User: The target is a CYTH domain-containing protein from a Crocinitomicaceae bacterium, and the binder is a nanobody, numbered sequentially along its chain.

Target: MEQALDHLEIEHKFLLDNGFDSLKWIESCRALGPLNEKQLLVKDTYYVPGQDQTWIYRHRYDEEIQQLTVKSRGGDTEVRTEINLDLSGDNQDAKISAFLATLHIEEKHEVVKQIHVFDFPDCEVVQYNARCGDRSVSCLEFEAIAARTVHDALSILERYETALGYDSKRRTKINLFDLLVSGVNAGDQP

Starting nanobody: QVQLQESGGGLVQPGGSLRLSCAASGSISSINEMGWYRQAPGKQREQVATIFINGKTDYADSVKGRFTISRDNAKNTVYLQMNSLKPEDTAVYYCNAWQYPSDYVSDASWGQGTQVTVSS

Predicted structure:
Amino acid sequence: MEQALDHLEIEHKFLLDNGFDSLKWIESCRALGPLNEKQLLVKDTYYVPGQDQTWIYRHRYDEEIQQLTVKSRGGDTEVRTEINLDLSGDNQDAKISAFLATLHIEEKHEVVKQIHVFDFPDCEVVQYNARCGDRSVSCLEFEAIAARTVHDALSILERYETALGYDSKRRTKINLFDLLVSGVNAGDQP
Amino acid sequence: QVQLQESGGGLVQPGGSLRLSCAASGSISSINEMGWYRQAPGKQREQVATIFINGKTDYADSVKGRFTISRDNAKNTVYLQMNSLKPEDTAVYYCNAWQYPSDYVSDASWGQGTQVTVSS
């Protein structure tokens, strides 16, 4: 029995600076022949447990989906547990906030993202601009999809990074929440 | 740096209207997003309305249907049309702007604020 990658998010993240050429990026992604391309305004609310820092919770509401997600925290930022609960209907932020408050999870942070997604058969390639409070970042993310092993996932990521000119670029290992909320200085990243 | 100048605040009766303006100057070439926030005494600053470069807008639930954000790109100016004003709309209104792509981790630019007072 092969070990499944159920509930794993395997991704590489790159911080952008103000020299990033968005038009050239879009042209390069389109030249690779994506299955789908979309631009979304995404509202993510992060809920932070006060005592158990193993997990972080995210409510996402955008033009296409509503999800309540749990992600692992404090470990490997490029290979994370991610479990998504799909929700229907109008924005349920008040109900989700009240539900999590019964578990004493009351600290929350609202993140607004403008995302540009290119879907490929085995990789999701995303450019986004994100803000929380007064802080913002712009990033690229490559997420491996449907890989059989972590090794296969990393090989997928390398192929797309090479094709798009990011194989020699320095990745950030700081997750988005910490970049926006925890005040981590991007210049201190490994 | 981007400099933001708000205007158009004042005193108005309940049910009245005001139009706020926010003009951007300085290093404006990559302004992607502009918005209006407000802060009432003793409260945290809250989002009122945002307009993105693609023309999409986002409003706080409390102002939907009464407030309209719009953008004049030729003038680098954002407007907030406020109709059917209520006493609870009383606050200092701040304009902000976000430049994307940001320079790694960046901060928003903010104006100085303009007072809106709704009272009979």

All structures and effects on binding discussed here come from computation, not experiment.

The first round makes P101L and S102T in the nanobody's CDR3. What happens?

Model: Computed binding goes down sharply. P101 packs against the target's F20, while leucine also reaches L16 and D17 and forms a backbone hydrogen bond with N18. However, T102 loses serine's hydrogen bonds to target N18 and S138, and the binder's Y104 loses its backbone bond to L16. The loop may be sitting less well, though this round cannot separate the replacements.

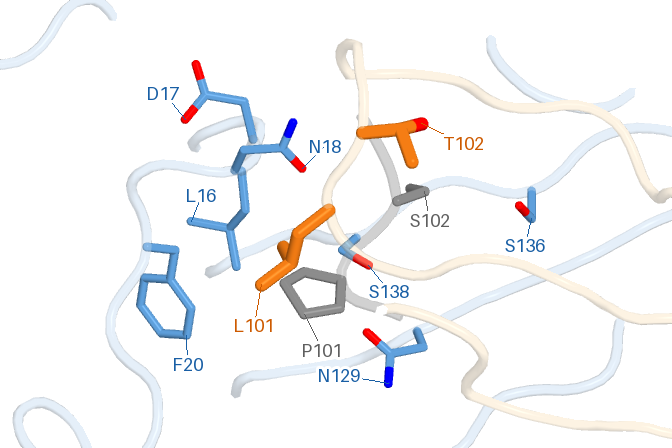
P101L and S102T near target L16, D17, N18, F20 and S138, with old side chains gray, new ones orange and target residues blue. Here and below, any dashes link polar atoms that lie close in one sampled model; a bond that most other predictions lack is treated as absent in the text.

User: What about E33L in CDR1 with T50K in CDR2?

Model: The pair comes out far behind in the prediction, with no reliable binding arrangement. E33 originally forms a salt bridge with the target's R131, which T50 only grazes. Removing the acid and adding a positive charge near that arginine plausibly works against the interface.

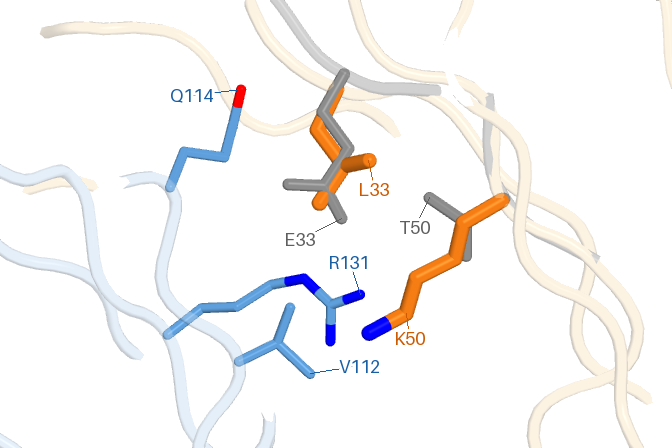
E33L and T50K laid onto the parent's pose, near target V112, Q114 and R131.

User: And S102T by itself?

Model: Computed binding is essentially unchanged. Threonine gives up the hydrogen bonds to target N18 and S138, while the binder's N54 gains one to Q39. This points to P101L, alone or in combination, as the problem in the first round. The starting nanobody remains the parent sequence.

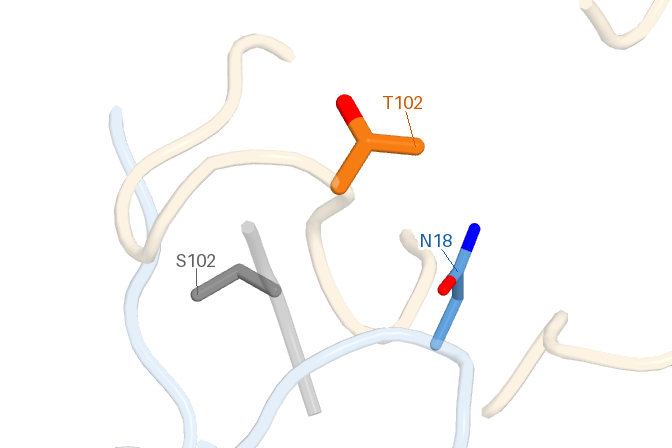
S102T beside target N18, with the old binder laid onto the new pose.

User: Next come K56I in CDR2 and D107E in CDR3.

Model: These are predicted to improve binding, and both enter the parent sequence. Position 56 trades a salt bridge with the target's E63 for packing on Q39 and L40, a surface that may suit a branched hydrophobic side chain. The longer E107 rests against target D134, which D107 hardly reaches. Either replacement could be responsible.

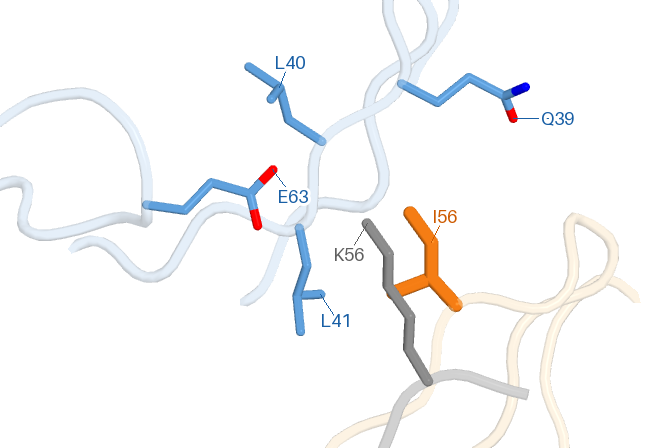
K56I with target Q39, L40, L41 and E63.

User: How do D58E in CDR2 and S102N in CDR3 fare?

Model: The predicted effect is negative. E58 still packs on the target's L41 but loses aspartate's salt bridge with K43. N102 adds a hydrogen bond to target N18, where serine now makes only glancing contact. The lost bridge is the likelier cause, suggesting that reach matters as well as charge.

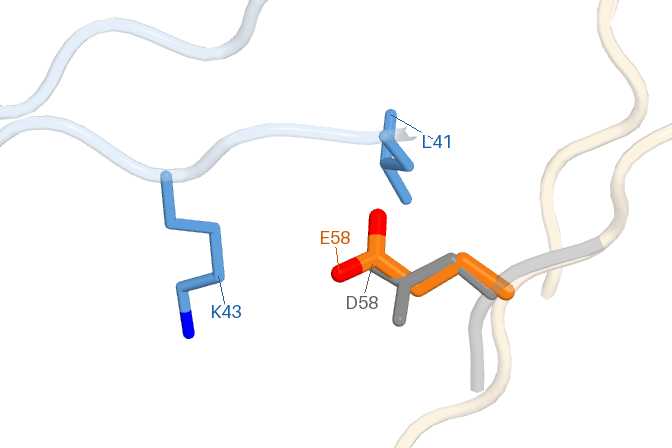
D58E beside target L41 and K43.

User: What do T50W in CDR2 and S106Y in CDR3 do?

Model: They are predicted to impair binding severely, and the complex has no dependable pose. In the parent sequence, T50 lies at the fringe of the target's R131, and S106 bonds to target S136 through both backbone and side chain. Large rings may crowd either spot, but that is conjecture.

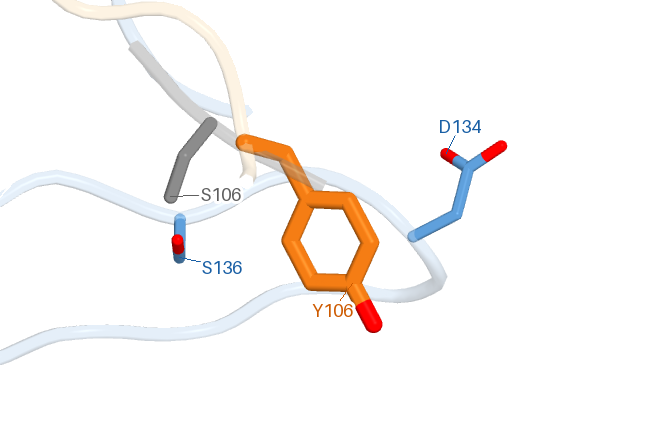
S106Y near target D134 and S136.

User: And S106N alone?

Model: Computed binding goes down. Asparagine keeps the backbone pairing with the target's S136, a strand residue, but lacks serine's side-chain hydrogen bond. That loss may contribute, although the contacts do not establish the cause.

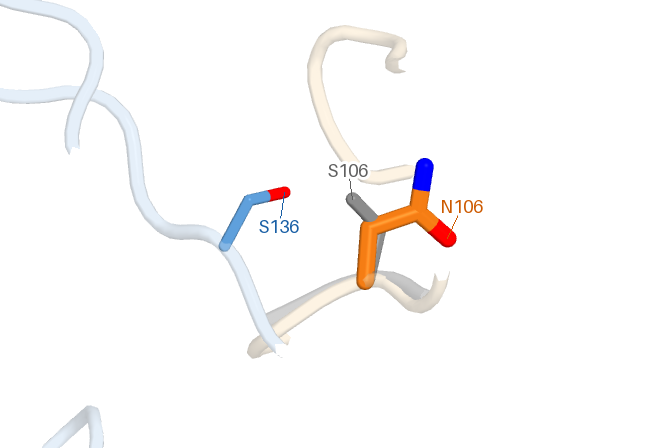
S106N beside target S136.

User: What follows from Y100T and Y104D, both in CDR3?

Model: The prediction stays about level, so neither is kept. T100 gives up tyrosine's packing on target F20 and N129 but hydrogen-bonds to S138. D104 loses the packing on target L16 and D17, keeps L15 and bonds to the backbone of A186. New polar contacts may offset the lost aromatic surface.

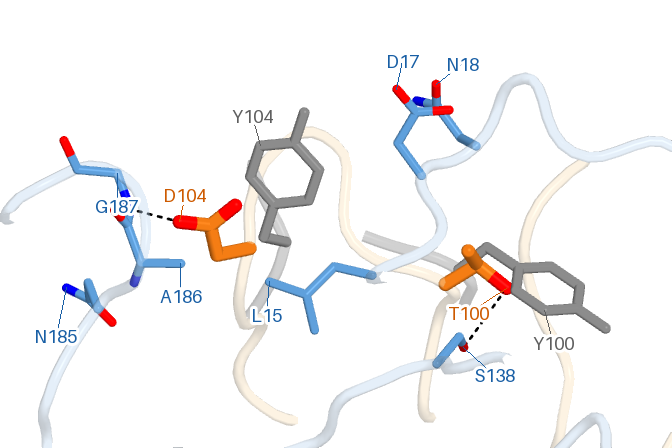
Y100T and Y104D among target L15, D17, N18, S138 and A186.

User: What about W98F in CDR3?

Model: It comes out ahead in the prediction and joins the parent sequence. Phenylalanine retains tryptophan's packing on the target's R131, D134 and S136, letting go of R135. The binder's A108 and W110 now pack on D134 too, so the smaller ring may let its neighbors settle closer to this target loop.

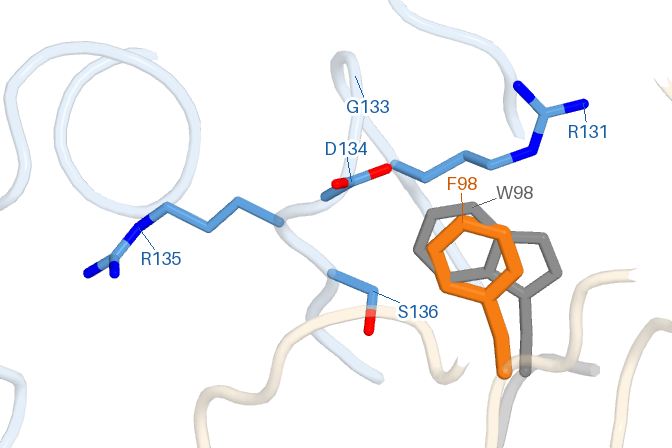
W98F with target R131, D134, R135 and S136.

User: Next is E33D in CDR1 with D58W in CDR2.

Model: The predicted effect is strongly negative. D33 preserves the salt bridge with the target's R131 but loses glutamate's packing against it. W58 keeps contact with target L41 and reaches V112, yet cannot pair with the charge of K43. Both charged sites are altered, and the damage could come from either.

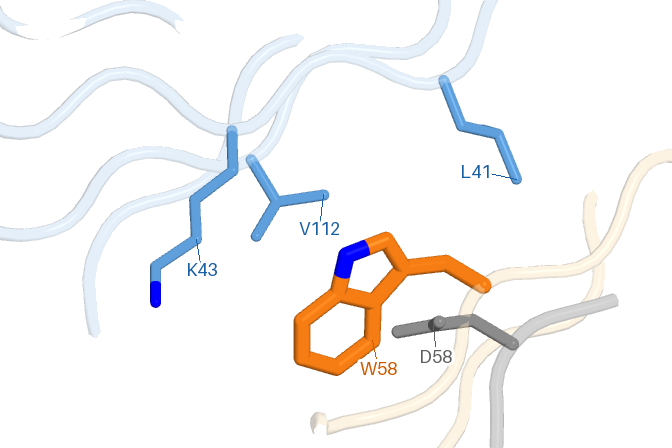
D58W near target L41, K43 and V112.

User: How about F52Q in CDR2 and V105A in CDR3?

Model: Computed binding hardly moves, and the parent sequence stands. Q52 stays against the target's Q114 but leaves L41. A105 loses valine's packing on target R135 and V137 and makes a backbone bond with S136. The pose shifts and the binder's Q47 bonds to R131, which may help compensate.

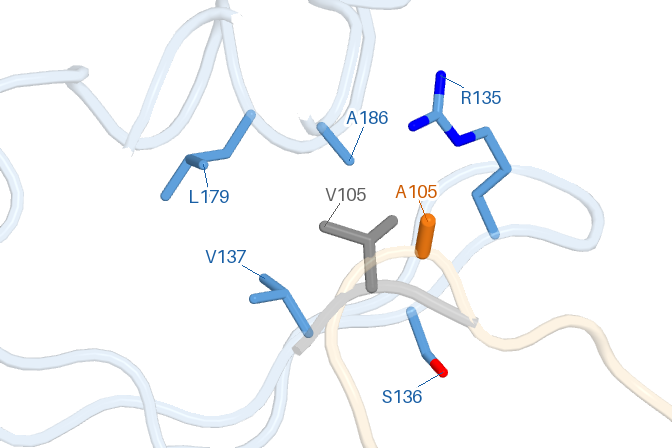
V105A near target R135, S136, V137 and A186.

User: And P101I with S106D in CDR3?

Model: The predicted effect is neutral, and neither is carried forward. Isoleucine keeps the backbone bond that proline now makes with target N18. D106 keeps the backbone pairing with target S136 but loses the side-chain bond, and the binder's Y104 comes off L15, L16 and D17. The contacts do not explain this tolerance, but evidently serine's side-chain bond is not always required.

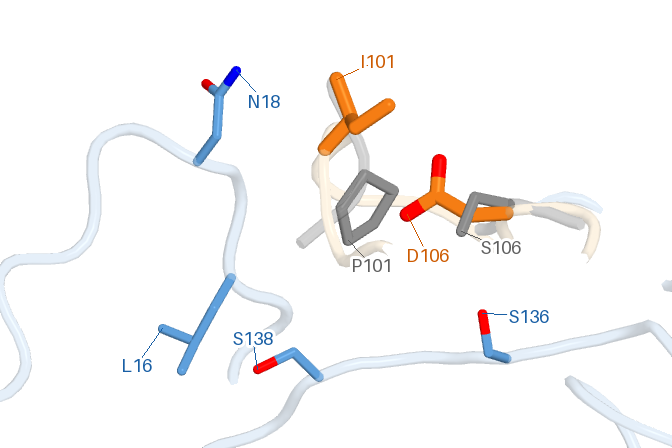
S106D and P101I with target L16, N18, S136 and S138.

User: What does N54R in CDR2 do?

Model: It leaves computed binding about where it is and is not adopted. Asparagine hydrogen-bonds to the target's Q39 and packs on Q39 and Q114. Arginine loses the bond and the Q114 contact but stretches to I26 while still touching Q39, apparently an even exchange.

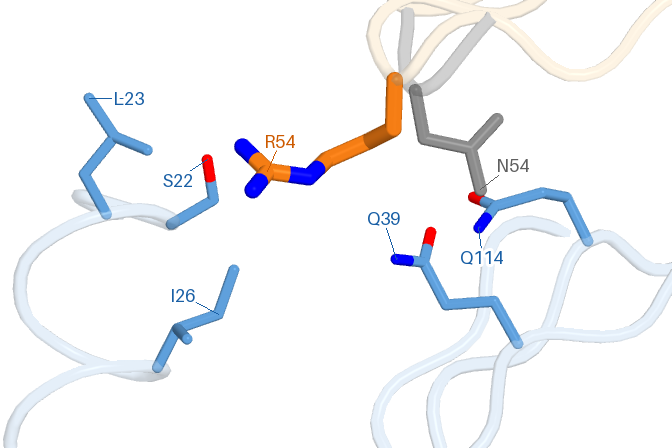
N54R near target I26, Q39 and Q114.

User: What about N54S and G55D in the same loop?

Model: Computed binding goes up, and both pass into the parent sequence. S54 only brushes target Q39 and Q114, and position 55 has no lasting target contact before or after. The binder's N32 gains a backbone hydrogen bond to Q114. Direct contacts do not account for the gain, which might reflect a change in loop shape.

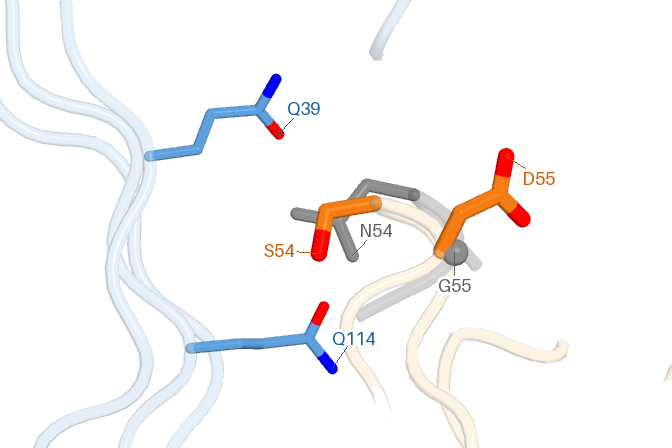
N54S and G55D near target Q39 and Q114.

User: Next are F52N and D58W, both in CDR2.

Model: This variant comes out behind in the prediction. N52 hydrogen-bonds to the target's Q114 but loses the ring's contact with L41. W58 packs on L41 without the K43 salt bridge, and the binder's I56 comes away from L40. Since F52Q is tolerated alongside V105A, the missing bridge is the stronger suspect.

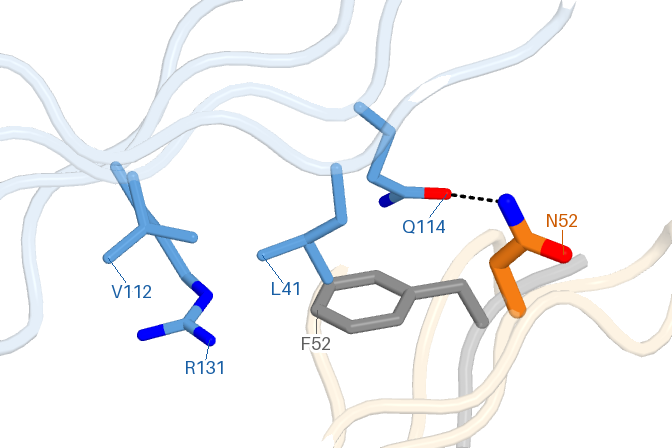
F52N with target L41, V112, Q114 and R131.

User: How do E33Y in CDR1 and S54D in CDR2 turn out?

Model: Computed binding drops steeply, and no trustworthy pose emerges. Tyrosine cannot reproduce the salt bridge from E33 to the target's R131, while aspartate adds a charge where S54 skims target Q39 and Q114. Position 54 accepts quite different side chains, so losing E33 is the more plausible cause.

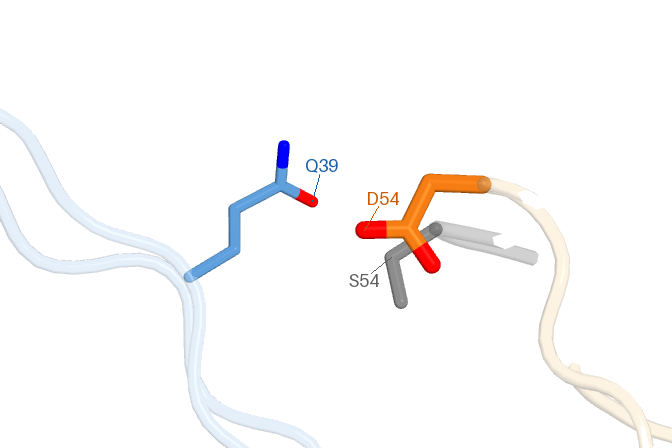
S54D laid onto the parent's pose, beside target Q39.

User: And S106W in CDR3?

Model: It is predicted to impair binding. Tryptophan maintains backbone hydrogen bonding with the target's S136 but has no hydroxyl for serine's side-chain bond, and its ring finds no new packing. The position seems to gain nothing from bulk.

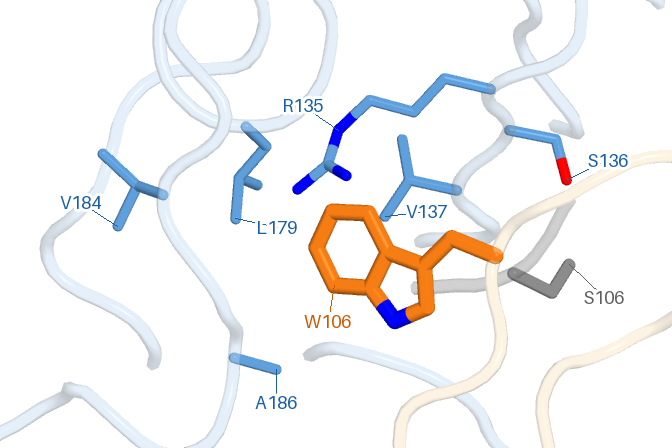
S106W near target R135, S136, V137, L179 and A186.

User: What about F52W in CDR2 with S102H in CDR3?

Model: The prediction is much the same, so the parent sequence stays. W52 extends the packing on target L41 and Q114 to V112, N129 and R131, while the binder's N32 trades its bond to Q114 for one to S138. H102, like serine, hardly meets target D17 and N18. The broader contact brings no evident benefit.

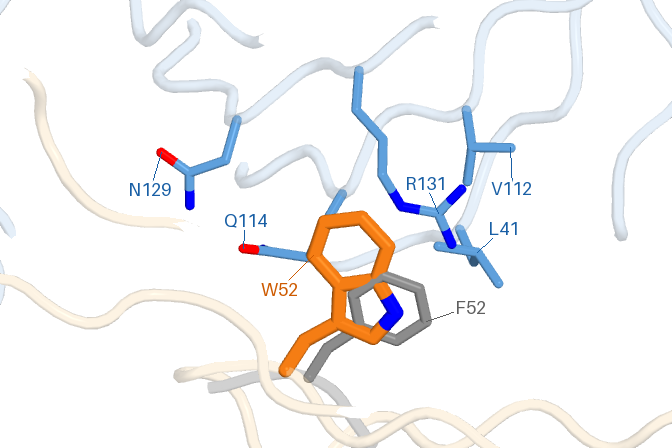
F52W with target L41, V112, Q114, N129 and R131.

User: Which design is best overall, and what does this target want from a binder?

Model: The best carries N54S, G55D, K56I, W98F and D107E. It comes out far ahead of the start in the prediction, with a confidently modelled interface.

Its sequence: QVQLQESGGGLVQPGGSLRLSCAASGSISSINEMGWYRQAPGKQREQVATIFISDITDYADSVKGRFTISRDNAKNTVYLQMNSLKPEDTAVYYCNAFQYPSDYVSEASWGQGTQVTVSS

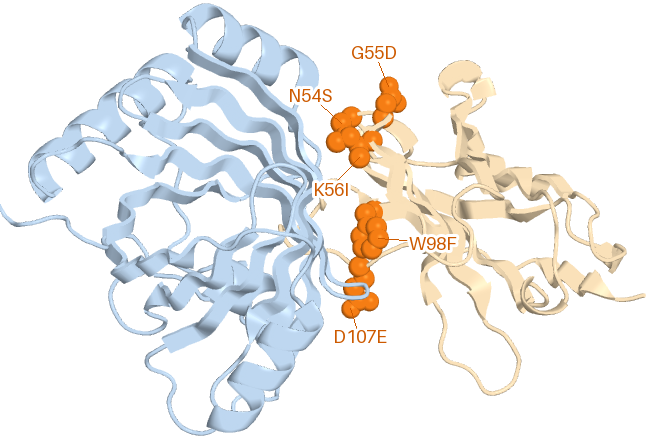
The final complex, with the target pale blue, the binder pale orange and side chains that differ from the start as orange spheres.

The predictions favor glutamate at binder position 33 against the target's R131, and aspartate at 58 against K43. Every variant changing either falls behind, even when the charge is kept, though each also carries a second replacement.

In CDR3, they favor phenylalanine over tryptophan at 98, against target R131, D134 and S136, and a small serine at 106. Backbone bonds from binder P101, S106 and A108 to target N18, S136 and D134 hold the loop in place, and framework W110 also bonds to D134. In CDR2, isoleucine at 56 packs on target Q39 and L40, although its gain is shared with D107E, just as N54S shares credit with G55D.

Binder positions 52, 54, 100, 102, 104 and 105 appear more forgiving, mostly on the evidence of paired replacements. The predictions argue against disturbing the acids at 33 and 58, against asparagine or large rings at 106, and more tentatively against leucine at 101 and lysine or tryptophan at 50.